Minibinder designs against a Steinernema hermaphroditum protein-tyrosine phosphatase

Target sequence: MIWQEKAGSIVMLCRVEEHGKPKCAQYWPLAEGETKQCGTLSVRNIKNDPKMDKAFDYTQLEVGDGKEASILVNMFIWRDWPDKHVPAGGLGILRMLRYSRHKKDSVCIVHCSAGIGRTGTVVGLEIAMSRLEAKQPVNIYEVVKELRTRRAQAVQTEVQYVFMHRVICEYLQAKGMSHPAIKKFNTERRRGVALITFDPCEE

Starting binder: MTKAEKRIEELEEIVYNEDSSFKEKFSYFYNALDIILKAKDKKLIKKLSEITTDFFQIFIEEYPDFDLDDIDD

The two are predicted to dock like this:
Amino acid sequence: MIWQEKAGSIVMLCRVEEHGKPKCAQYWPLAEGETKQCGTLSVRNIKNDPKMDKAFDYTQLEVGDGKEASILVNMFIWRDWPDKHVPAGGLGILRMLRYSRHKKDSVCIVHCSAGIGRTGTVVGLEIAMSRLEAKQPVNIYEVVKELRTRRAQAVQTEVQYVFMHRVICEYLQAKGMSHPAIKKFNTERRRGVALITFDPCEE
Amino acid sequence: MTKAEKRIEELEEIVYNEDSSFKEKFSYFYNALDIILKAKDKKLIKKLSEITTDFFQIFIEEYPDFDLDDIDD
């Protein structure tokens, strides 16, 4: 898959092992400079960057068959996603997707051991964010509906569905807080009281 | 009507009220999400998506220099 498609990025939404159970094959070497043979292909770990982001691990791979020019592949490995549930924070997913898009005109492979729930959520967010960037309407129900026509059971739980709405809303709120017009509004307060806390039950 | 149904109606009213602040719209949105999730009602989830589609569009139209590359923690 990676070599055939000349993938620029891999997004892995599970660990090789979770809760003592194997989830997927360790198809790349963990240590920098090591090479692993996968049939006719060699996979070399060029570097790790454990400090790139708190939400995911990063490894750069070199993949080649010894005949053609090798390719560089950026691999992003999400640290903590409970099965059939959601991560604690969603902005890390958006950061990971932004890093994966940096290599334009390349294929990004998104995979997970369950195959459809976590992957569907992340692919759905990518579609939604692409529409948002193009200033097109974003209907998450229609995004999920379209995904499910191609992959049955994409977005496996209502929690994952609602999470997609929350992540986009968190993004817009964060962007709004940094915008000059909205930033002034969000810091409005009564004298001596910060108005950053937003409680609809507050009188 | 149910608590979840009431929250969706309130969110809808706030989202389309031109006098409502974005701070208020975000607050009602998060409150509705929590309640709708507990209700596990697919019709309400679909309705939420319809309202949020318009909410996102209203936000983007207010800030025409909106740029995806500003994603922070």

The binder has 73 residues, so any higher residue number belongs to the target. Binder helices 2 and 3 lie along a target helix that presents nonpolar V162, C169 and L172 among Y161, H165 and R166. The binder's acidic C-terminal tail reaches toward the target's K175, R98 and R95. All structures and binding effects here are model predictions, and experiments could show otherwise. Each design is made from, and compared with, the best one so far, called the working design.

1. D73Q appears neutral for predicted binding. D73, the last residue of the tail, forms a salt bridge with the target's R95, while uncharged glutamine finds no lasting partner. The bridge seems to be worth little, perhaps because a chain end is mobile and exposed to water. The starting binder remains the working design.

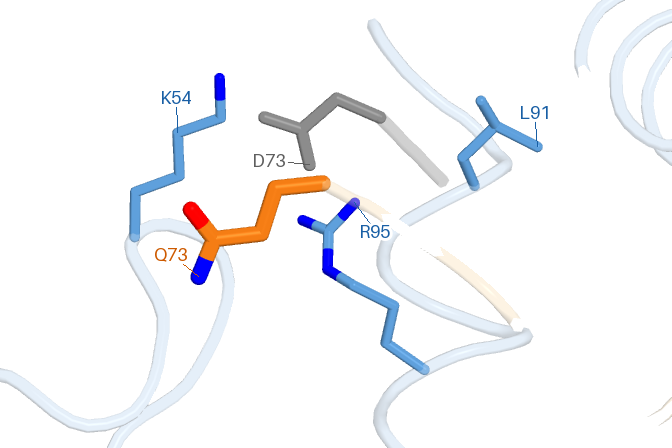
D73Q near the target's K54, L91 and R95, with the old side chain in gray, the new one in orange and target residues in blue. Each close-up shows one of several predicted models, with close polar atoms joined by dashes; the description keeps to bonds found in a majority of the models.

2. Predicted binding improves under D67Y. In the tail, D67 hydrogen-bonds to the target's K175 through its backbone, whereas tyrosine rests against E133. The binder's D69 takes over the backbone bond to K175, and L68 loses its hold on E133 and Y171. A broad, uncharged ring plausibly suits the neighborhood of acidic E133 better than another carboxylate does. D67Y joins the working design.

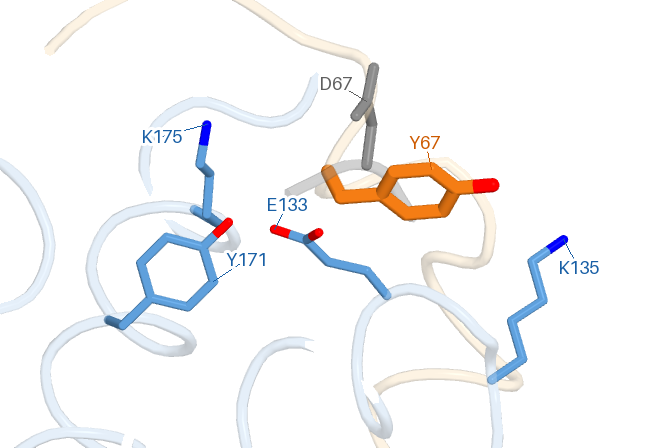
D67Y with the target's E133, K135, Y171 and K175.

3. Next to the working design, the E18F/F26M/L48F variant is predicted to bind worse. Loop position 18 has no stable contact either way, and position 48 in helix 3 stays against H165. In helix 2, methionine keeps F26's contacts with C169, L172 and Q173 but trades F185 for I182. The binder shifts, and its Y30 stops packing against R166 and E170. Losing the rigid ring at 26 may matter, but the edits cannot be separated. None is kept.

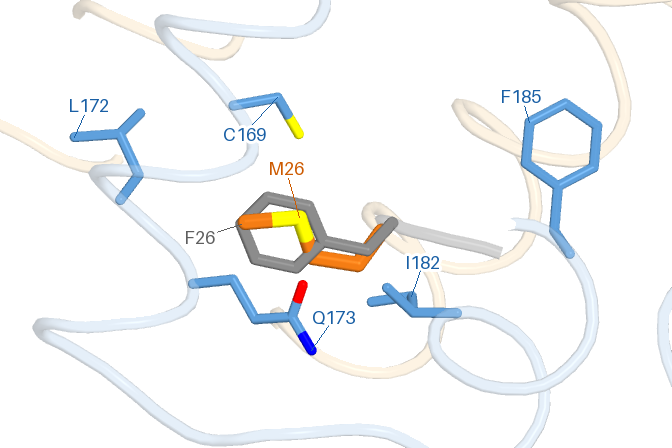
F26M with the target's C169, L172, Q173, I182 and F185.

4. Swapping in E62M is expected to leave a weaker binder. E62, in helix 3, has no regular partner in this pose, and methionine only grazes F185 and R189. The binder moves, losing the contact of its F66 with L132 and the backbone bond from D69 to K175. A nonpolar side chain probably finds too little to bury here to offset those losses. E62 stays.

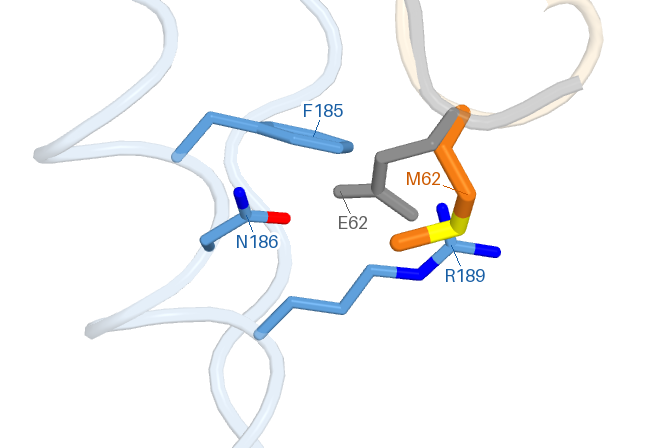
E62M near the target's F185, N186 and R189, with the old binder laid onto the new pose.

5. What T52L does to predicted binding is improve it. Both side chains sit in helix 3 against the target's H165, but leucine offers more nonpolar surface and is the better helix former, either of which could explain the gain. Nearby, the binder's S49 now packs against Y161 and H165, and F29 moves from H165 to R166, while Y30 and L33 give up some packing. T52L is carried forward.

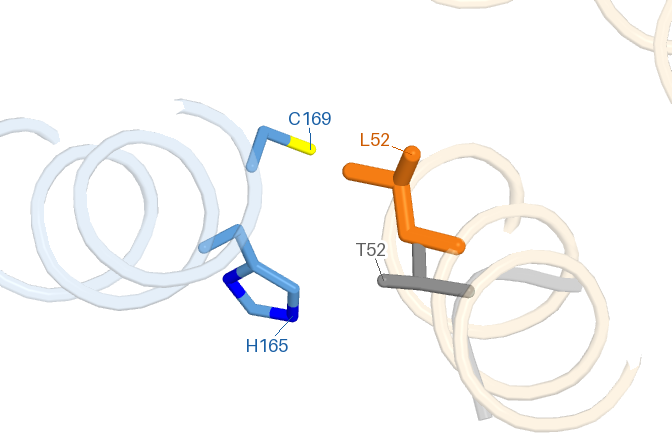
T52L with the target's H165 and C169.

6. F22M/L52T/Y67E appears to compromise binding badly in the prediction. Methionine in helix 2 loses F22's contact with F185. Threonine still touches H165, but the packing that came with leucine at 52 disappears as the pose changes. Glutamate replaces Y67's packing, by now against K135, with a backbone bond to K175. Undoing T52L and returning an acid to 67 probably both contribute, though their shares are unknown. The working design is unchanged.

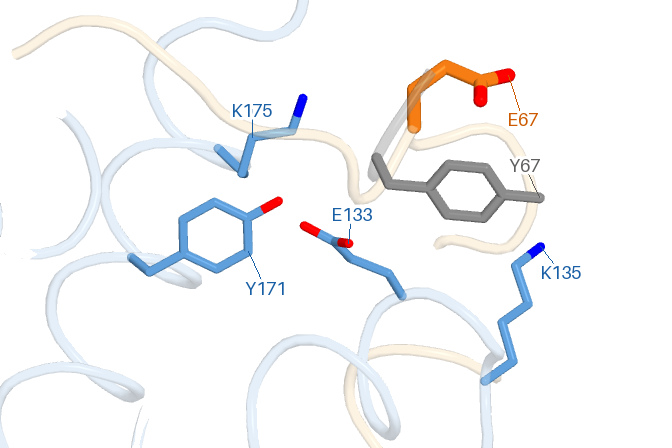
Y67E with the target's E133, K135, Y171 and K175.

7. Modelled binding is severely impaired under F26M/I45L/Q57F. M26 keeps C169 and Q173 but lets go of L172 and F185. In helix 3, L45 retains isoleucine's partners, E158 and Y161, and adds a backbone bond to Y161, while F57 lies against P137, which glutamine only brushes. The binder is displaced, and its F29, S49 and T53 lose contacts. F26M is shared with design 3, which makes it a suspect, but it is never tested alone. All three edits are dropped.

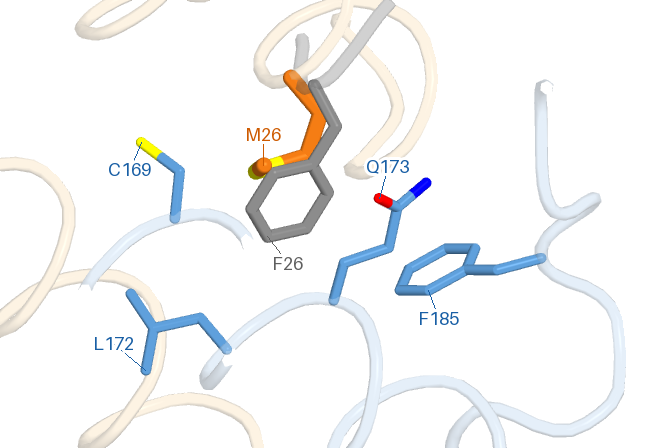
F26M with the target's C169, L172, Q173 and F185.

8. Compared with the working design, the D69S variant is predicted to bind far worse. D69, in the tail, makes only glancing contact with K175 at this stage, yet with serine the binder has no reliable placement on the target. So faint a contact does not explain so large an effect. D69 is retained.

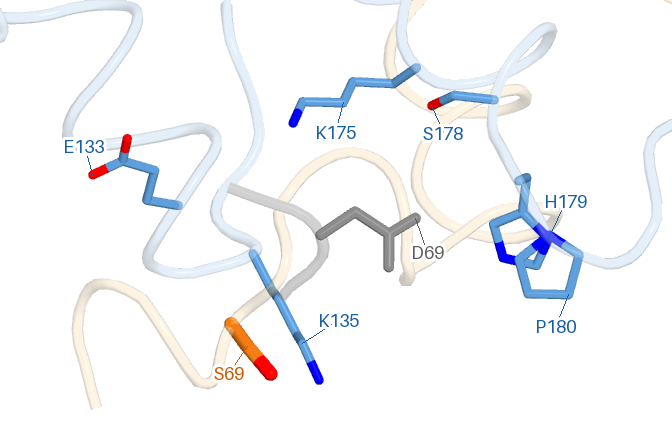
D69S near the target's E133, K135, K175 and H179, with the variant laid onto the earlier design's pose.

9. Introducing F59W is expected to give a much weaker binder. F59, in helix 3, rests on the target's L172 and G176, and with tryptophan no dependable pose emerges. Glycine lets a ring come very close to the target's backbone, so the larger indole may simply lack room. F59 stays.

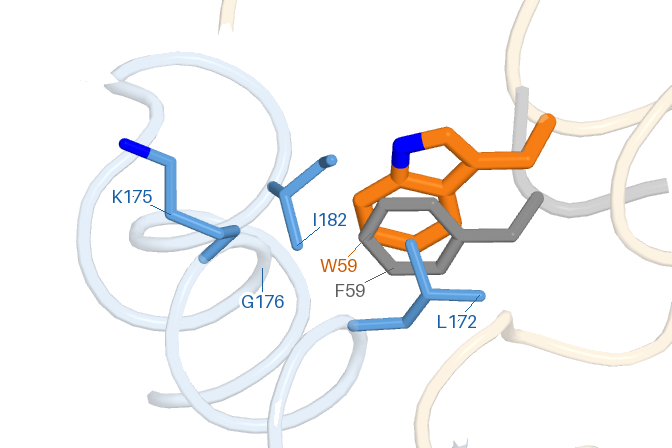
F59W with the target's L172, K175, G176 and I182.

10. The predicted effect of F22L/F26Y/S49T is to reduce binding sharply. L22 does not keep phenylalanine's contact with F185. Y26 hydrogen-bonds to the backbone of L172 and Q173 but leaves C169 and F185. In helix 3, T49 preserves serine's hydrogen bonds to Y161 and H165 while losing its packing against Y161. The pose shifts, and the binder's Y30 also leaves C169. The new polar bonds seem a poor exchange for the lost packing, though no single edit can be blamed. None is adopted.

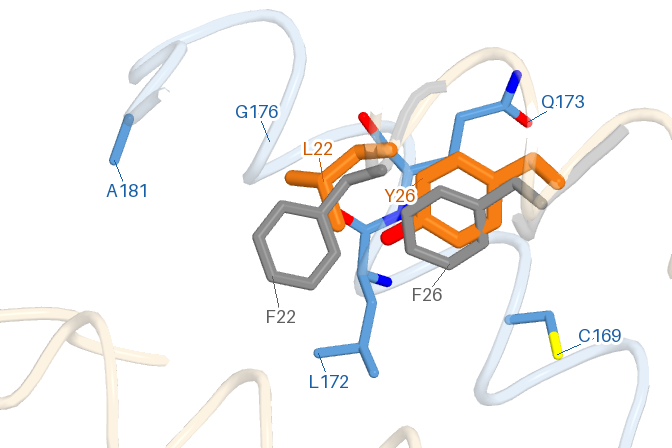
F26Y and F22L near the target's C169, L172, Q173 and A181, with the old binder laid onto the new pose.

11. L33Y/L68Y/D73Q appears to boost predicted binding. In helix 2, L33 touches only R166 at this point, while tyrosine spans V162 and R166, where a ring can cover both valine and the arginine's aliphatic stem. The binder's Y30 regains R166, and I45 reaches V162. In the tail, Y68 makes a backbone bond to K175 where leucine has no lasting contact, and position 73 stays free. D73Q is neutral in design 1, so the tyrosines are the likelier contributors, but neither is isolated. All three enter the working design.

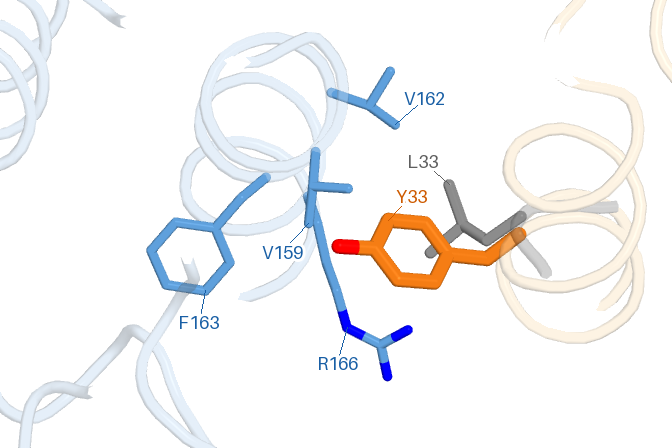
L33Y with the target's V159, V162, F163 and R166.

12. Computed binding is essentially preserved under Y67M. Y67 now lies against L132 and K135, and methionine settles on L132, E133 and Y171. The binder's E24 also comes near the like-charged E188. Since methionine does about as well as tyrosine, and tyrosine outperforms aspartate, this position seems to need uncharged bulk more than a ring. The working design keeps Y67.

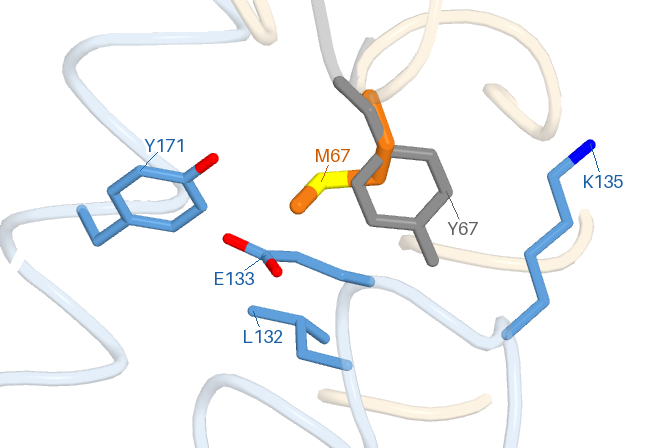
Y67M with the target's L132, E133, K135 and Y171.

13. Relative to the working design, the I60K variant is predicted to bind much worse. I60, in helix 3, makes a hydrophobic contact with L132, and the lysine variant cannot be placed with confidence. A positive charge is probably costly against that leucine, particularly with the target's K135 nearby. I60 is kept.

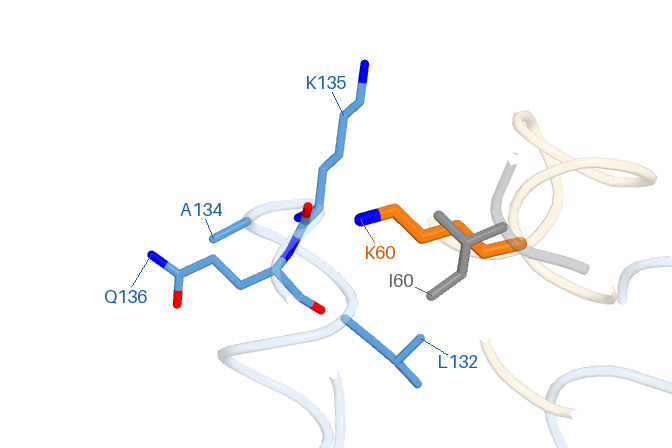
I60K near the target's L132, A134, K135 and Q136, with the variant laid onto the earlier design's pose.

14. Swapping in S49Y is expected to weaken binding greatly. S49 sits tightly against Y161 and H165 and hydrogen-bonds to both, whereas the tyrosine variant yields no trustworthy pose. The large ring most likely cannot fit that space or put its hydroxyl where serine's is. S49 remains.

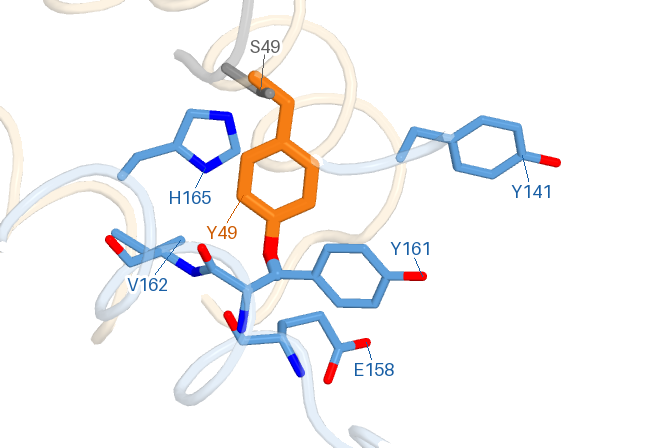
S49Y with the target's Y141, E158, Y161, V162 and H165.

15. What Y63F/F66E/D69S does to predicted binding is essentially nothing. All three sit in the tail. F63 keeps tyrosine's contacts with H179 and F185 and adds K184. E66 abandons phenylalanine's place on Y171, L172 and K175 for H179, and S69 only skims E133, where aspartate touches R98. The binder repositions, gaining a salt bridge from its D65 to K135 and a backbone bond from its K23 to F185, which may offset the losses. D69S is tolerated here, unlike in design 8, so its effect seems to depend on the surrounding sequence. These edits are not carried forward.

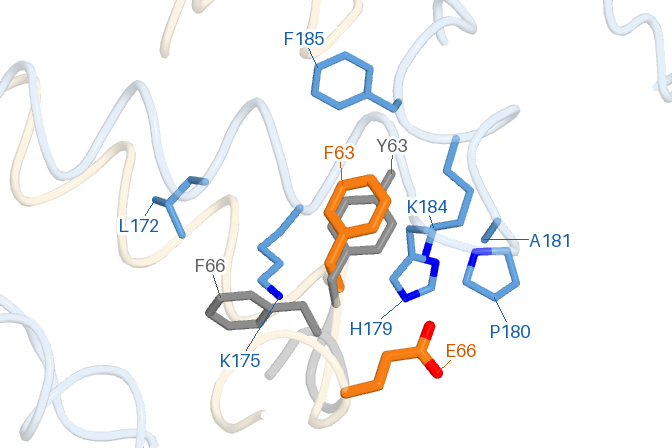
Y63F and F66E with the target's L172, K175, H179, K184 and F185.

The best binder overall is design 11, which carries L33Y/T52L/D67Y/L68Y/D73Q. It has a confidently modelled interface and is predicted to bind far better than the start.

Final binder: MTKAEKRIEELEEIVYNEDSSFKEKFSYFYNAYDIILKAKDKKLIKKLSEILTDFFQIFIEEYPDFYYDDIDQ

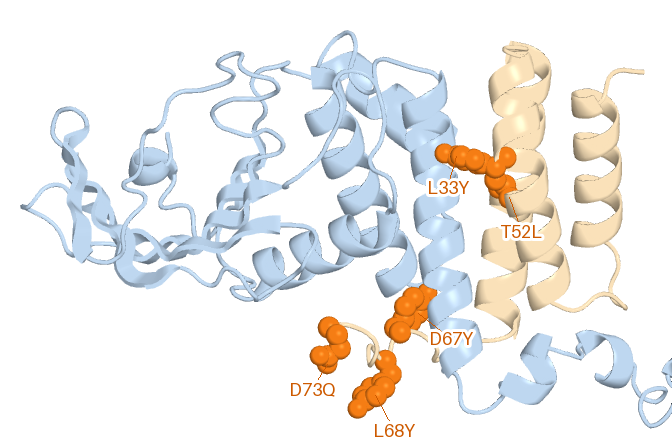
The final complex, with the target in pale blue, the binder in pale orange and side chains that differ from the start as orange spheres.

Against this target, the predictions favor a largely nonpolar, aromatic binder face along the helix bearing V162, H165, R166, C169 and L172. In binder helix 2, F26, F29, Y30 and Y33 cover that surface, with Y30 also hydrogen-bonding to Q173 and the E170 backbone, while F22 meets F185. The preference for F22, F26 and Y33 rests only on combined edits. In helix 3, the favored pattern is a small hydroxyl at 49 for Y161 and H165, leucine at 52 against H165, phenylalanine at 59 over G176 and a hydrophobic residue at 60 for L132. The untested F56 packs between them on I168, C169 and L172.

In the tail, the predictions favor tyrosine or methionine over an acid at 67, and are indifferent to losing the charge at 73. They disfavor larger rings at 49 and 59, lysine at 60, and methionine in place of E62, which pairs with K184 in the final complex. Serine at 69 is a risk that depends on context.